# Reading a Nanobody Interface on FliW

A tryptophan sits in a loop of the flagellar assembly factor FliW, from Alphaproteobacteria, at a site where polar loop residues meet hydrophobic strand residues. What should a nanobody offer such a surface?

Target sequence: MAPYDTHATLAHADASTCTASREEQMHTRFGTLTIKPEHKLEMPKGPFGFAGYTQFALADVPNQAASQFRILQSLEDASVSFIVLPIAADNGWIDAKDFQAACQSYCFDPNTSGLLLIATMRRDANGQVQTTVNMKAPIVLDTAHQLARQVVFTGEGYSIQHPLEL

Starting nanobody: EVQLVESGGGVVQPGGSLRLSCVASRIDFRSLIMAWYRQTPGNQRDWLATILYGGNTNYADSVKGRFTVSRDNAKNTVYLQMNSLRPEDTALYYCRDLIRNYWGQGTLVTVSS

Structure prediction before any mutation:
């Protein structure tokens, strides 16, 4: 069994849909993205600064099959996109109690929920790409319910620009 | 898909040392964030240490100062150096790709008193 293979997970529940995946294409500032229905997400309050945007999808970065980053793309505005890093909730940088509290606050199941860290990439003075992730304001994602919320952790150990040192 | 294989487990006396290895099967995938966990029977897996691609690390309090995580990115390998081992360190040790959420099969460490 492949626990991350949605085809294997969905094989027994296909009575209402004959295909597990109906892909759409969307032209965005990152190029043409493939949008899968199972990767669509509702963000009821939107990302911070983007409260009017509630419909998103996670998509692969075009032409980078080995990339560990994903695109969180607004389905409402092709110009509103975020580079995100999915990460396990018990990762050693985000306190498990803070993750659990966030899930509880929004009625997310912590067993089917994970984290998306918003990434920022910028060039330094030497032309090298520096990548940081926002650990203070991650997005909590409940994949089983296709829901997500950006949260703010108030502890002093969380950085909005945590270096990945790529 | 990344496949992870741990090795280096074995039987060691209290106070001894072991070095665990975790090899990723795909050289063309960079494992940006890797972690070590351990599990005793009937318990959930406990996080021990995390290492970023560039070498930045963090440790659980229970192993800080005794365990050191390192990596050789050219070999797609992550190591766990375990020193000053105690009987309570007896467990099945796993590596994990924290981004793609892949686990190794585990390697057994037994610290016999």
């Amino acid at each position: 069994m492949a626990p991350y293979d949605t085809h294997a997970t969905l094989a027994h529940a296909d009575a209402s849909t004959c295909t597990a995946s109906r892909e759409e294409q969307m032209h965005t500032r990152f190029g043409t993205l493939t949008i899968k229905p199972e990767h669509k997400l509702e963000m009821p309050k939107g990302p911070f600064g983007f409260a009017g945007y509630t419909q998103f999808a996670l998509a692969d970065v075009p032409n980078q099959a080995a990339s560990q980053f994903r695109i969180l793309q607004s389905l409402e505005d092709a110009s509103v996109s975020f580079i995100v890093l999915p990460i396990a909730a018990d990762n050693g940088w985000i306190d498990a109690k803070d993750f659990q509290a966030a899930c509880q606050s929004y009625c997310f199941d912590p067993n089917t929920s994970g984290l998306l860290l918003i990434a920022t990439m910028r060039r330094d003075a030497n032309g090298q790409v520096q990548t940081t992730v926002n650990m203070k304001a991650p997005i909590v994602l409940d994949t089983a319910h296709q829901l997500a919320r950006q949260v703010v952790f108030t502890g002093e150990g969380y950085s909005i620009q945590h270096p990945l040192e790529l | 898909e990344v496949q992870l294989v741990e090795s280096g487990g074995g039987v060691v006396q209290p106070g001894g040392s072991l070095r665990l290895s975790c090899v990723a099967s795909r050289i063309d995938f960079r494992s940006l964030i890797m972690a070590w966990y351990r599990q005793t029977p009937g318990n959930q897996r406990d996080w021990l240490a995390t290492i970023l691609y560039g070498g930045n690390t963090n440790y659980a309090d229970s192993v800080k100062g005794r365990f050191t995580v390192s990596r050789d990115n050219a070999k797609n390998t992550v190591y766990l150096q375990m020193n000053s081992l105690r009987p309570e360190d007896t467990a099945l040790y796993y590596c994990r790709d924290l981004i793609r959420n892949y686990w190794g099969q585990g390697t057994l460490v037994t610290v016999s008193s």

All structures and binding effects here are computed predictions, with no laboratory measurement behind them. Residues are numbered sequentially along each chain, without an antibody numbering scheme.

That tryptophan is the target's Trp93. At the start, it lies against Thr50, Leu52 and Asn58 of the binder's second binding loop, CDR2. The binder's CDR1 and CDR3 both meet target Gln68, while Arg96 in CDR3 forms a salt bridge with target Asp90. Each step edits the working design, meaning the best one so far, and is compared with it.

## Step 1: L52W and N56G

What happens when CDR2 gains an indole ring through L52W and loses a side chain through N56G?

Result: The pair is predicted to strengthen binding and is carried forward. Binder Leu52 touches target Trp93 and Leu164. Tryptophan keeps both, adds target Leu85, Met135 and His162, and hydrogen-bonds to that histidine. Glycine gives up the asparagine's hydrogen bond to target Glu165, while binder Leu32 now reaches target Leu85. A broad ring with a hydrogen-bond donor plausibly suits this largely hydrophobic patch, though the two edits cannot be separated.

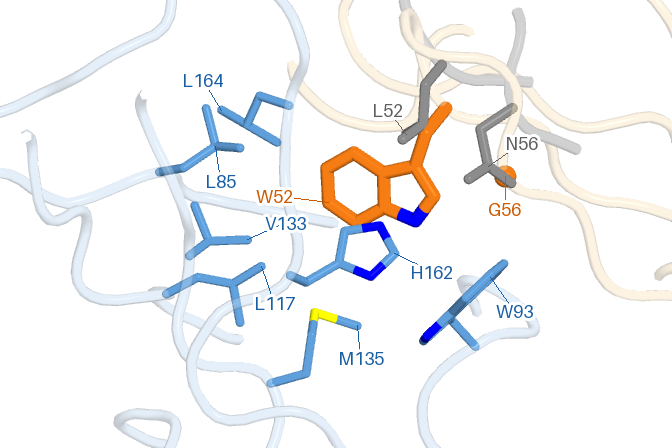
L52W and N56G near target Trp93, Met135, His162 and Leu164, with old side chains gray, new ones orange and target residues blue. The close-ups each come from a single predicted structure, whose polar contacts are dashed; the discussion ignores those that don't recur across predictions.

## Step 2: G54Y

How does CDR2 respond to another aromatic ring, added by G54Y?

Result: Predicted affinity falls sharply, and the edit is dropped. Binder Gly54 only grazes target Leu164 and Glu165, yet with tyrosine the nanobody has no reliable placement. The loop may need glycine's small size or its unusual backbone freedom.

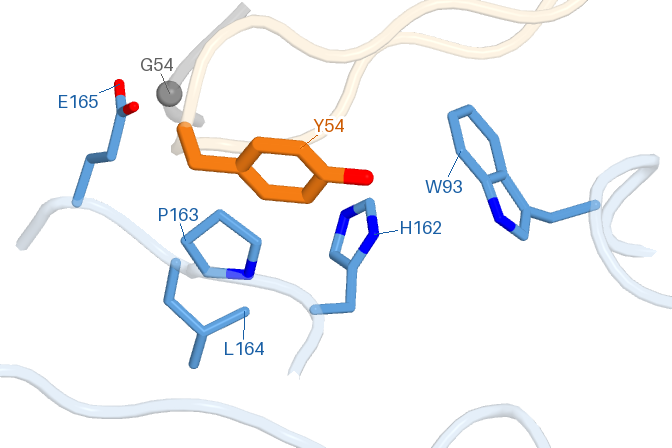
G54Y laid onto the earlier pose, near target His162, Leu164 and Glu165.

## Step 3: L32Y

What does L32Y do by bringing an aromatic ring to CDR1?

Result: It is predicted to boost binding and joins the working design. Like leucine, tyrosine touches target Gln68 and Phe69 and makes a backbone hydrogen bond to the glutamine. It trades target Leu85 and Leu166 for Leu164, and binder Trp52 gains contact with target Val133. The flat ring probably fits better between these target loops.

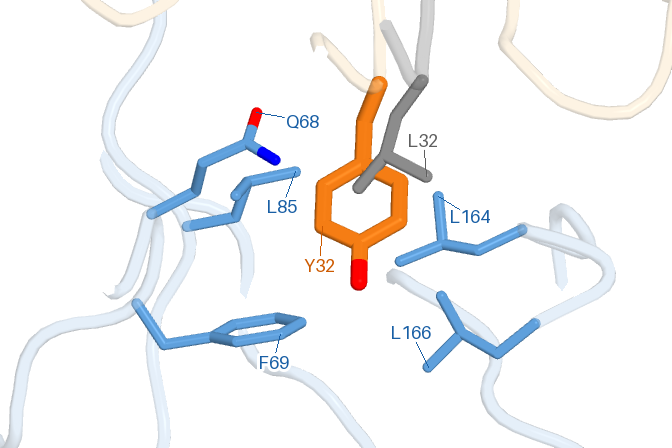
L32Y among target Gln68, Phe69, Leu85, Leu164 and Leu166.

## Step 4: G56L, R96L and N101S

What follows from combining G56L in CDR2 with R96L and N101S in CDR3?

Result: The predicted effect is strongly negative, so the working design stands. No dependable binding arrangement emerges. Beforehand, binder Gly56 skims target Trp93, binder Asn101 has no consistent partner, and binder Arg96 pairs with target Asp90. Leucine cannot make that salt bridge, which makes R96L a reasonable but unproven suspect.

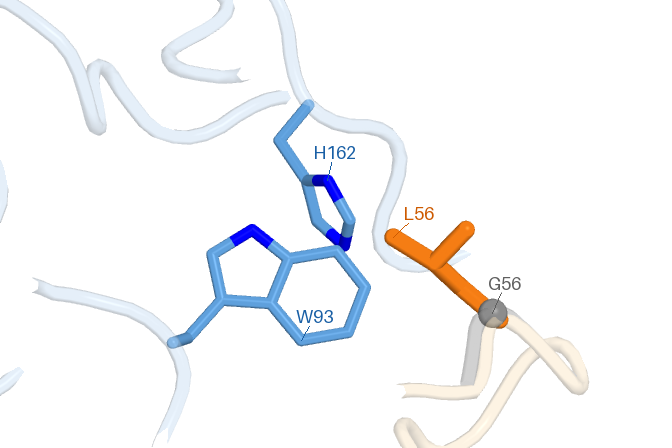
G56L overlaid on the earlier pose, beside target Trp93 and His162.

## Step 5: Y32L, G56F and I99F

Suppose Y32L removes a ring from CDR1 while G56F and I99F add rings to the other loops. Which way does the prediction move?

Result: The combination is predicted to weaken binding greatly and is set aside. It undoes the favorable edit of step 3 and enlarges both binder Gly56, beside target Trp93, and binder Ile99, which rests on target Gln68 and Leu85. Crowding is possible, but the modelled complex is too uncertain to show it.

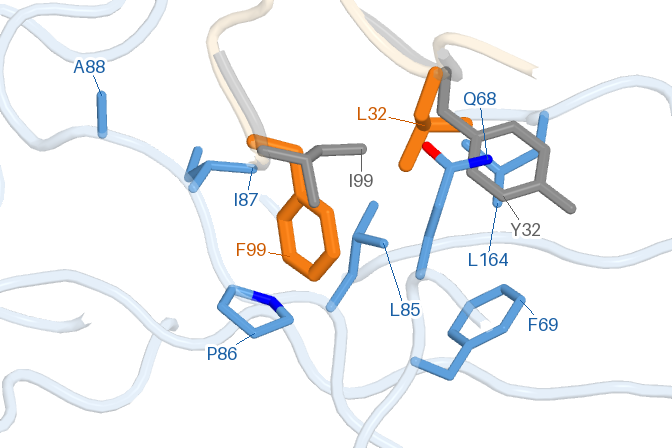
Y32L and I99F superimposed on the earlier pose, with target Gln68, Phe69, Leu85 and Leu164.

## Step 6: G56N, T57M and N58K

What comes of changing three consecutive CDR2 residues with G56N, T57M and N58K?

Result: Predicted affinity rises, and all three edits are kept. The restored binder Asn56 lies against target Trp93 and His162, where glycine offered little. Binder Lys58 retains contact with target Trp93 and hydrogen-bonds to its backbone, whereas the asparagine bonded to the backbone of target Gly92. Binder position 57 hardly meets the target with either residue. A closer fit around the tryptophan may explain the gain, but no single edit can claim it.

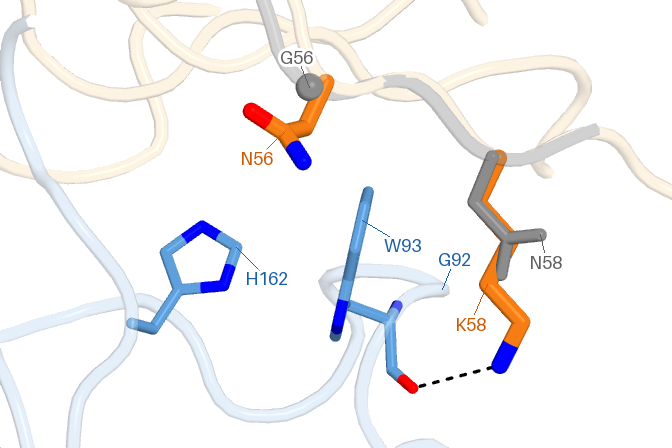
N58K and G56N beside target Gly92, Trp93 and His162.

## Step 7: S31Q, L98K and I99L

How does the design fare with S31Q in CDR1 plus L98K and I99L in CDR3?

Result: These edits are predicted to diminish binding severely and are discarded. In the working design, binder Ser31 brushes target Gln68, while binder Leu98 touches target Asn91 and shares a backbone hydrogen bond with target Ala88. The variant cannot be placed with confidence. A new charge and altered branching might disturb how CDR3 sits.

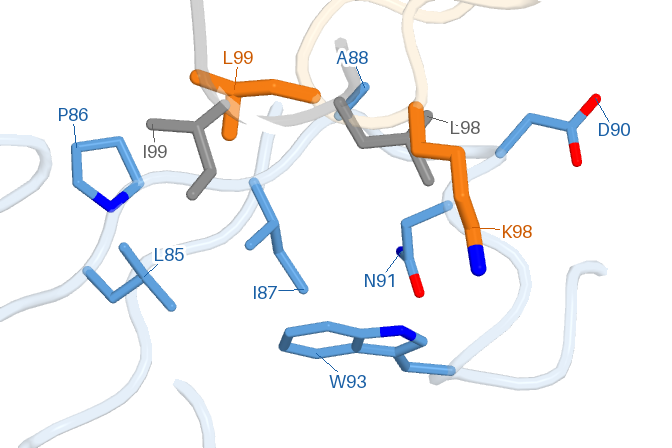
I99L and L98K near target Leu85, Ala88, Asp90 and Asn91.

## Step 8: L98V

What about L98V alone, which shortens a CDR3 side chain but keeps it hydrophobic?

Result: Predicted affinity falls steeply, so leucine stays. Valine preserves the backbone bond to target Ala88 and the contact with target Asn91. Elsewhere, binder Trp52 loses its hydrogen bond to target His162. The local contacts do not explain so large a drop.

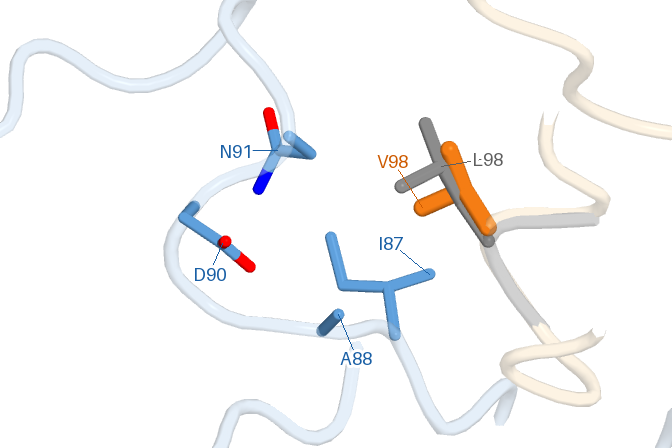
L98V beside target Ile87, Ala88, Asp90 and Asn91.

## Step 9: Y53I, K58R and R96A

Where do Y53I and K58R in CDR2 lead when joined by R96A in CDR3?

Result: The predicted effect is large and negative, and none is retained. The edits alter binder Tyr53, which leans on target Glu165, and binder Lys58 at target Trp93. They also remove the charge that pairs with target Asp90. That loss echoes step 4, but without a trustworthy structure the cause stays open.

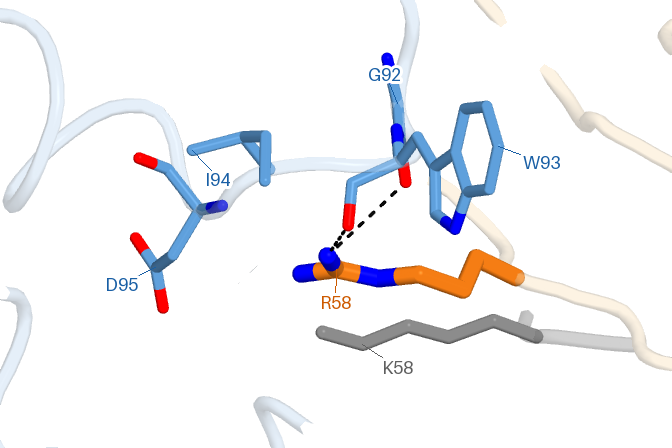
K58R near target Gly92, Trp93, Ile94 and Asp95.

## Step 10: K58F

What if K58F offers target Trp93 an aromatic neighbor?

Result: The edit is predicted to weaken binding markedly, and lysine remains. The variant finds no convincing position on FliW. Lysine can lay its carbon chain against the ring while donating a hydrogen bond to the backbone. Phenylalanine is stiffer and lacks a side-chain donor, which may account for the difference.

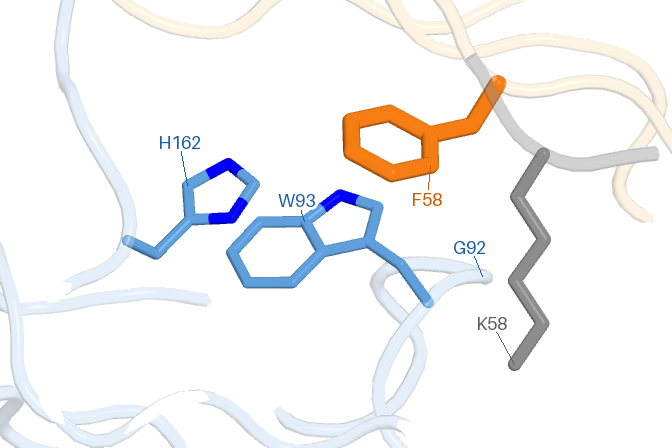
K58F with target Gly92, Trp93 and His162.

## Step 11: W52L and M57T

What happens when W52L and M57T return two CDR2 positions to their starting residues?

Result: Predicted affinity falls a long way, and the working design is unchanged. Binder Leu52 holds on to target Trp93 but lacks the tryptophan's contacts with target Val133, Met135, His162 and Leu164, including the hydrogen bond. Binder Asn56 also loses target His162. Since binder position 57 remains peripheral, the missing indole is the likelier cause.

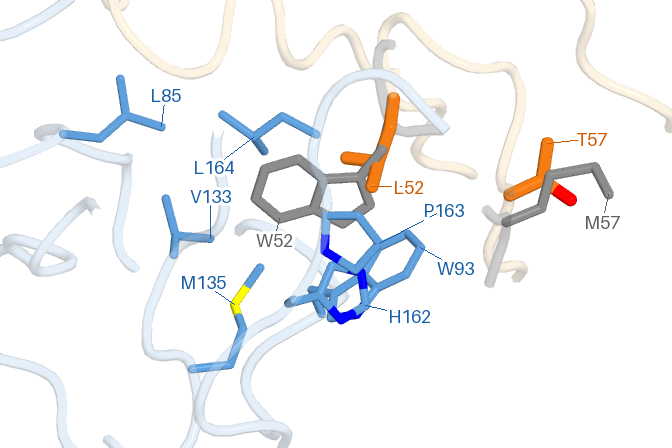
W52L and M57T near target Trp93, Val133, Met135, His162 and Leu164.

## Step 12: Y32L and I99L

How do two leucines, from Y32L and I99L, serve around target Gln68?

Result: They are predicted to diminish binding greatly and are not adopted. Binder Tyr32 by now also hydrogen-bonds to target Glu165, which a leucine side chain cannot do. I99L shifts a branch point beside target Leu85. Either could matter, and the variant's own contacts are unresolved.

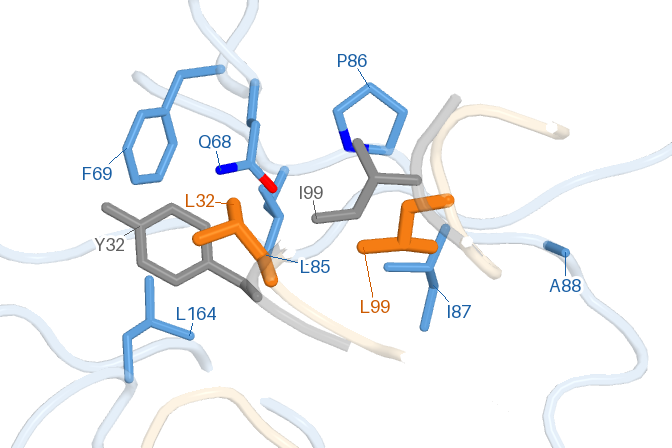
Y32L and I99L laid onto the earlier pose, near target Gln68, Phe69, Leu85 and Leu164.

## Step 13: Y32M and I99L

And if I99L is paired with a flexible methionine, through Y32M?

Result: The predicted effect is again strongly negative, and both edits are left behind. No clear binding mode appears. Methionine lacks tyrosine's ring and hydroxyl, but I99L is shared with steps 7 and 12, so it too may be responsible.

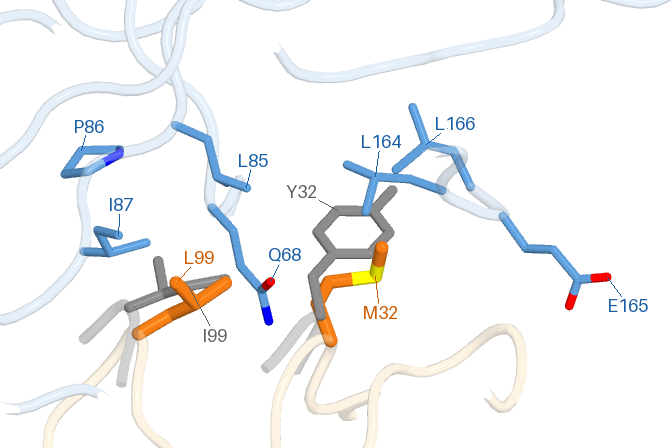
Y32M and I99L among target Gln68, Leu85, Leu164 and Glu165.

## Step 14: S31T and W52N

What do the polar replacements S31T in CDR1 and W52N in CDR2 bring?

Result: Predicted affinity falls heavily, so neither is kept. The nanobody's placement becomes uncertain. Binder Ser31 has only a glancing contact to lose, whereas binder Trp52 spans the patch from target Trp93 to Leu164. Asparagine can hydrogen-bond but is probably too small and polar to cover that surface.

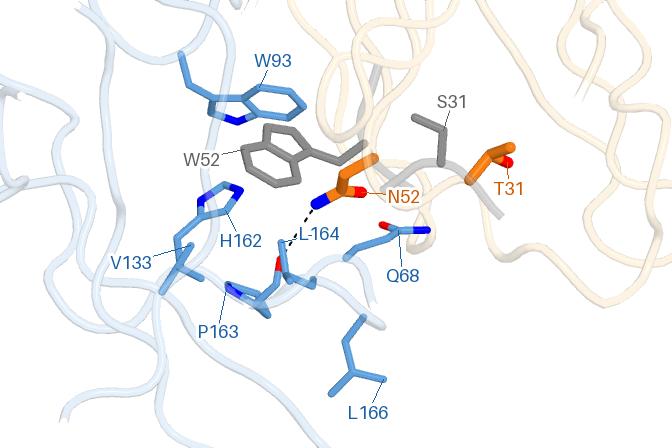
W52N and S31T with target Gln68, Trp93, Val133 and His162.

## Step 15: R30K, G54T and R96W

What is the effect of one edit in each loop: R30K, G54T and R96W?

Result: The set is predicted to weaken binding drastically and is rejected. Binder Arg30 and Gly54 use their backbones to hydrogen-bond with target Gln68 and Leu164, respectively. Threonine might hinder that close approach by CDR2, and tryptophan cannot form the salt bridge to target Asp90. With no reliable complex, both explanations are tentative.

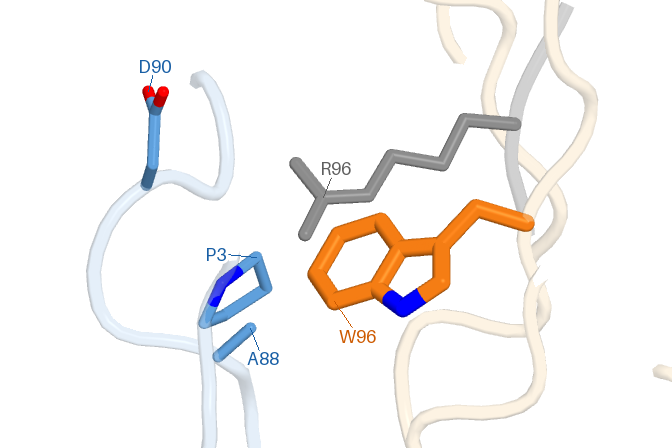
R96W near target Pro3, Ala88 and Asp90.

## The final design

The best design overall comes from step 6. It carries L32Y, L52W, T57M and N58K, with binder Asn56 restored. It is predicted to bind far better than the start, and its interface is modelled with moderate confidence.

Final sequence: EVQLVESGGGVVQPGGSLRLSCVASRIDFRSYIMAWYRQTPGNQRDWLATIWYGGNMKYADSVKGRFTVSRDNAKNTVYLQMNSLRPEDTALYYCRDLIRNYWGQGTLVTVSS

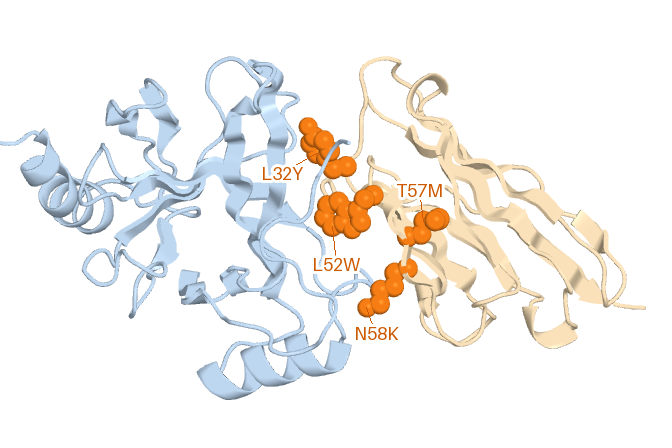
The final complex, with the target pale blue, the binder pale orange and side chains that differ from the start as orange spheres.

## What does FliW want from a binder?

The predictions favor two aromatic residues that also hydrogen-bond: binder Trp52 against target Trp93, Val133, Met135, His162 and Leu164, and binder Tyr32 against target Gln68, Phe69, Leu164 and Glu165. Around target Trp93, they favor polar side chains that also pack, as binder Asn56 and Lys58 do.

They also favor keeping the binder's tiny Gly54 and hydrophobic Leu98. Positively charged Arg96 and branched Ile99 in the binder look worth preserving opposite target Asp90 and Leu85, respectively, although neither is ever edited alone.

The clearest things to avoid, by these predictions, are tyrosine at binder position 54, phenylalanine at 58 and valine at 98. Aromatic bulk appears to help only in particular places, and even a conservative swap can carry a large predicted cost.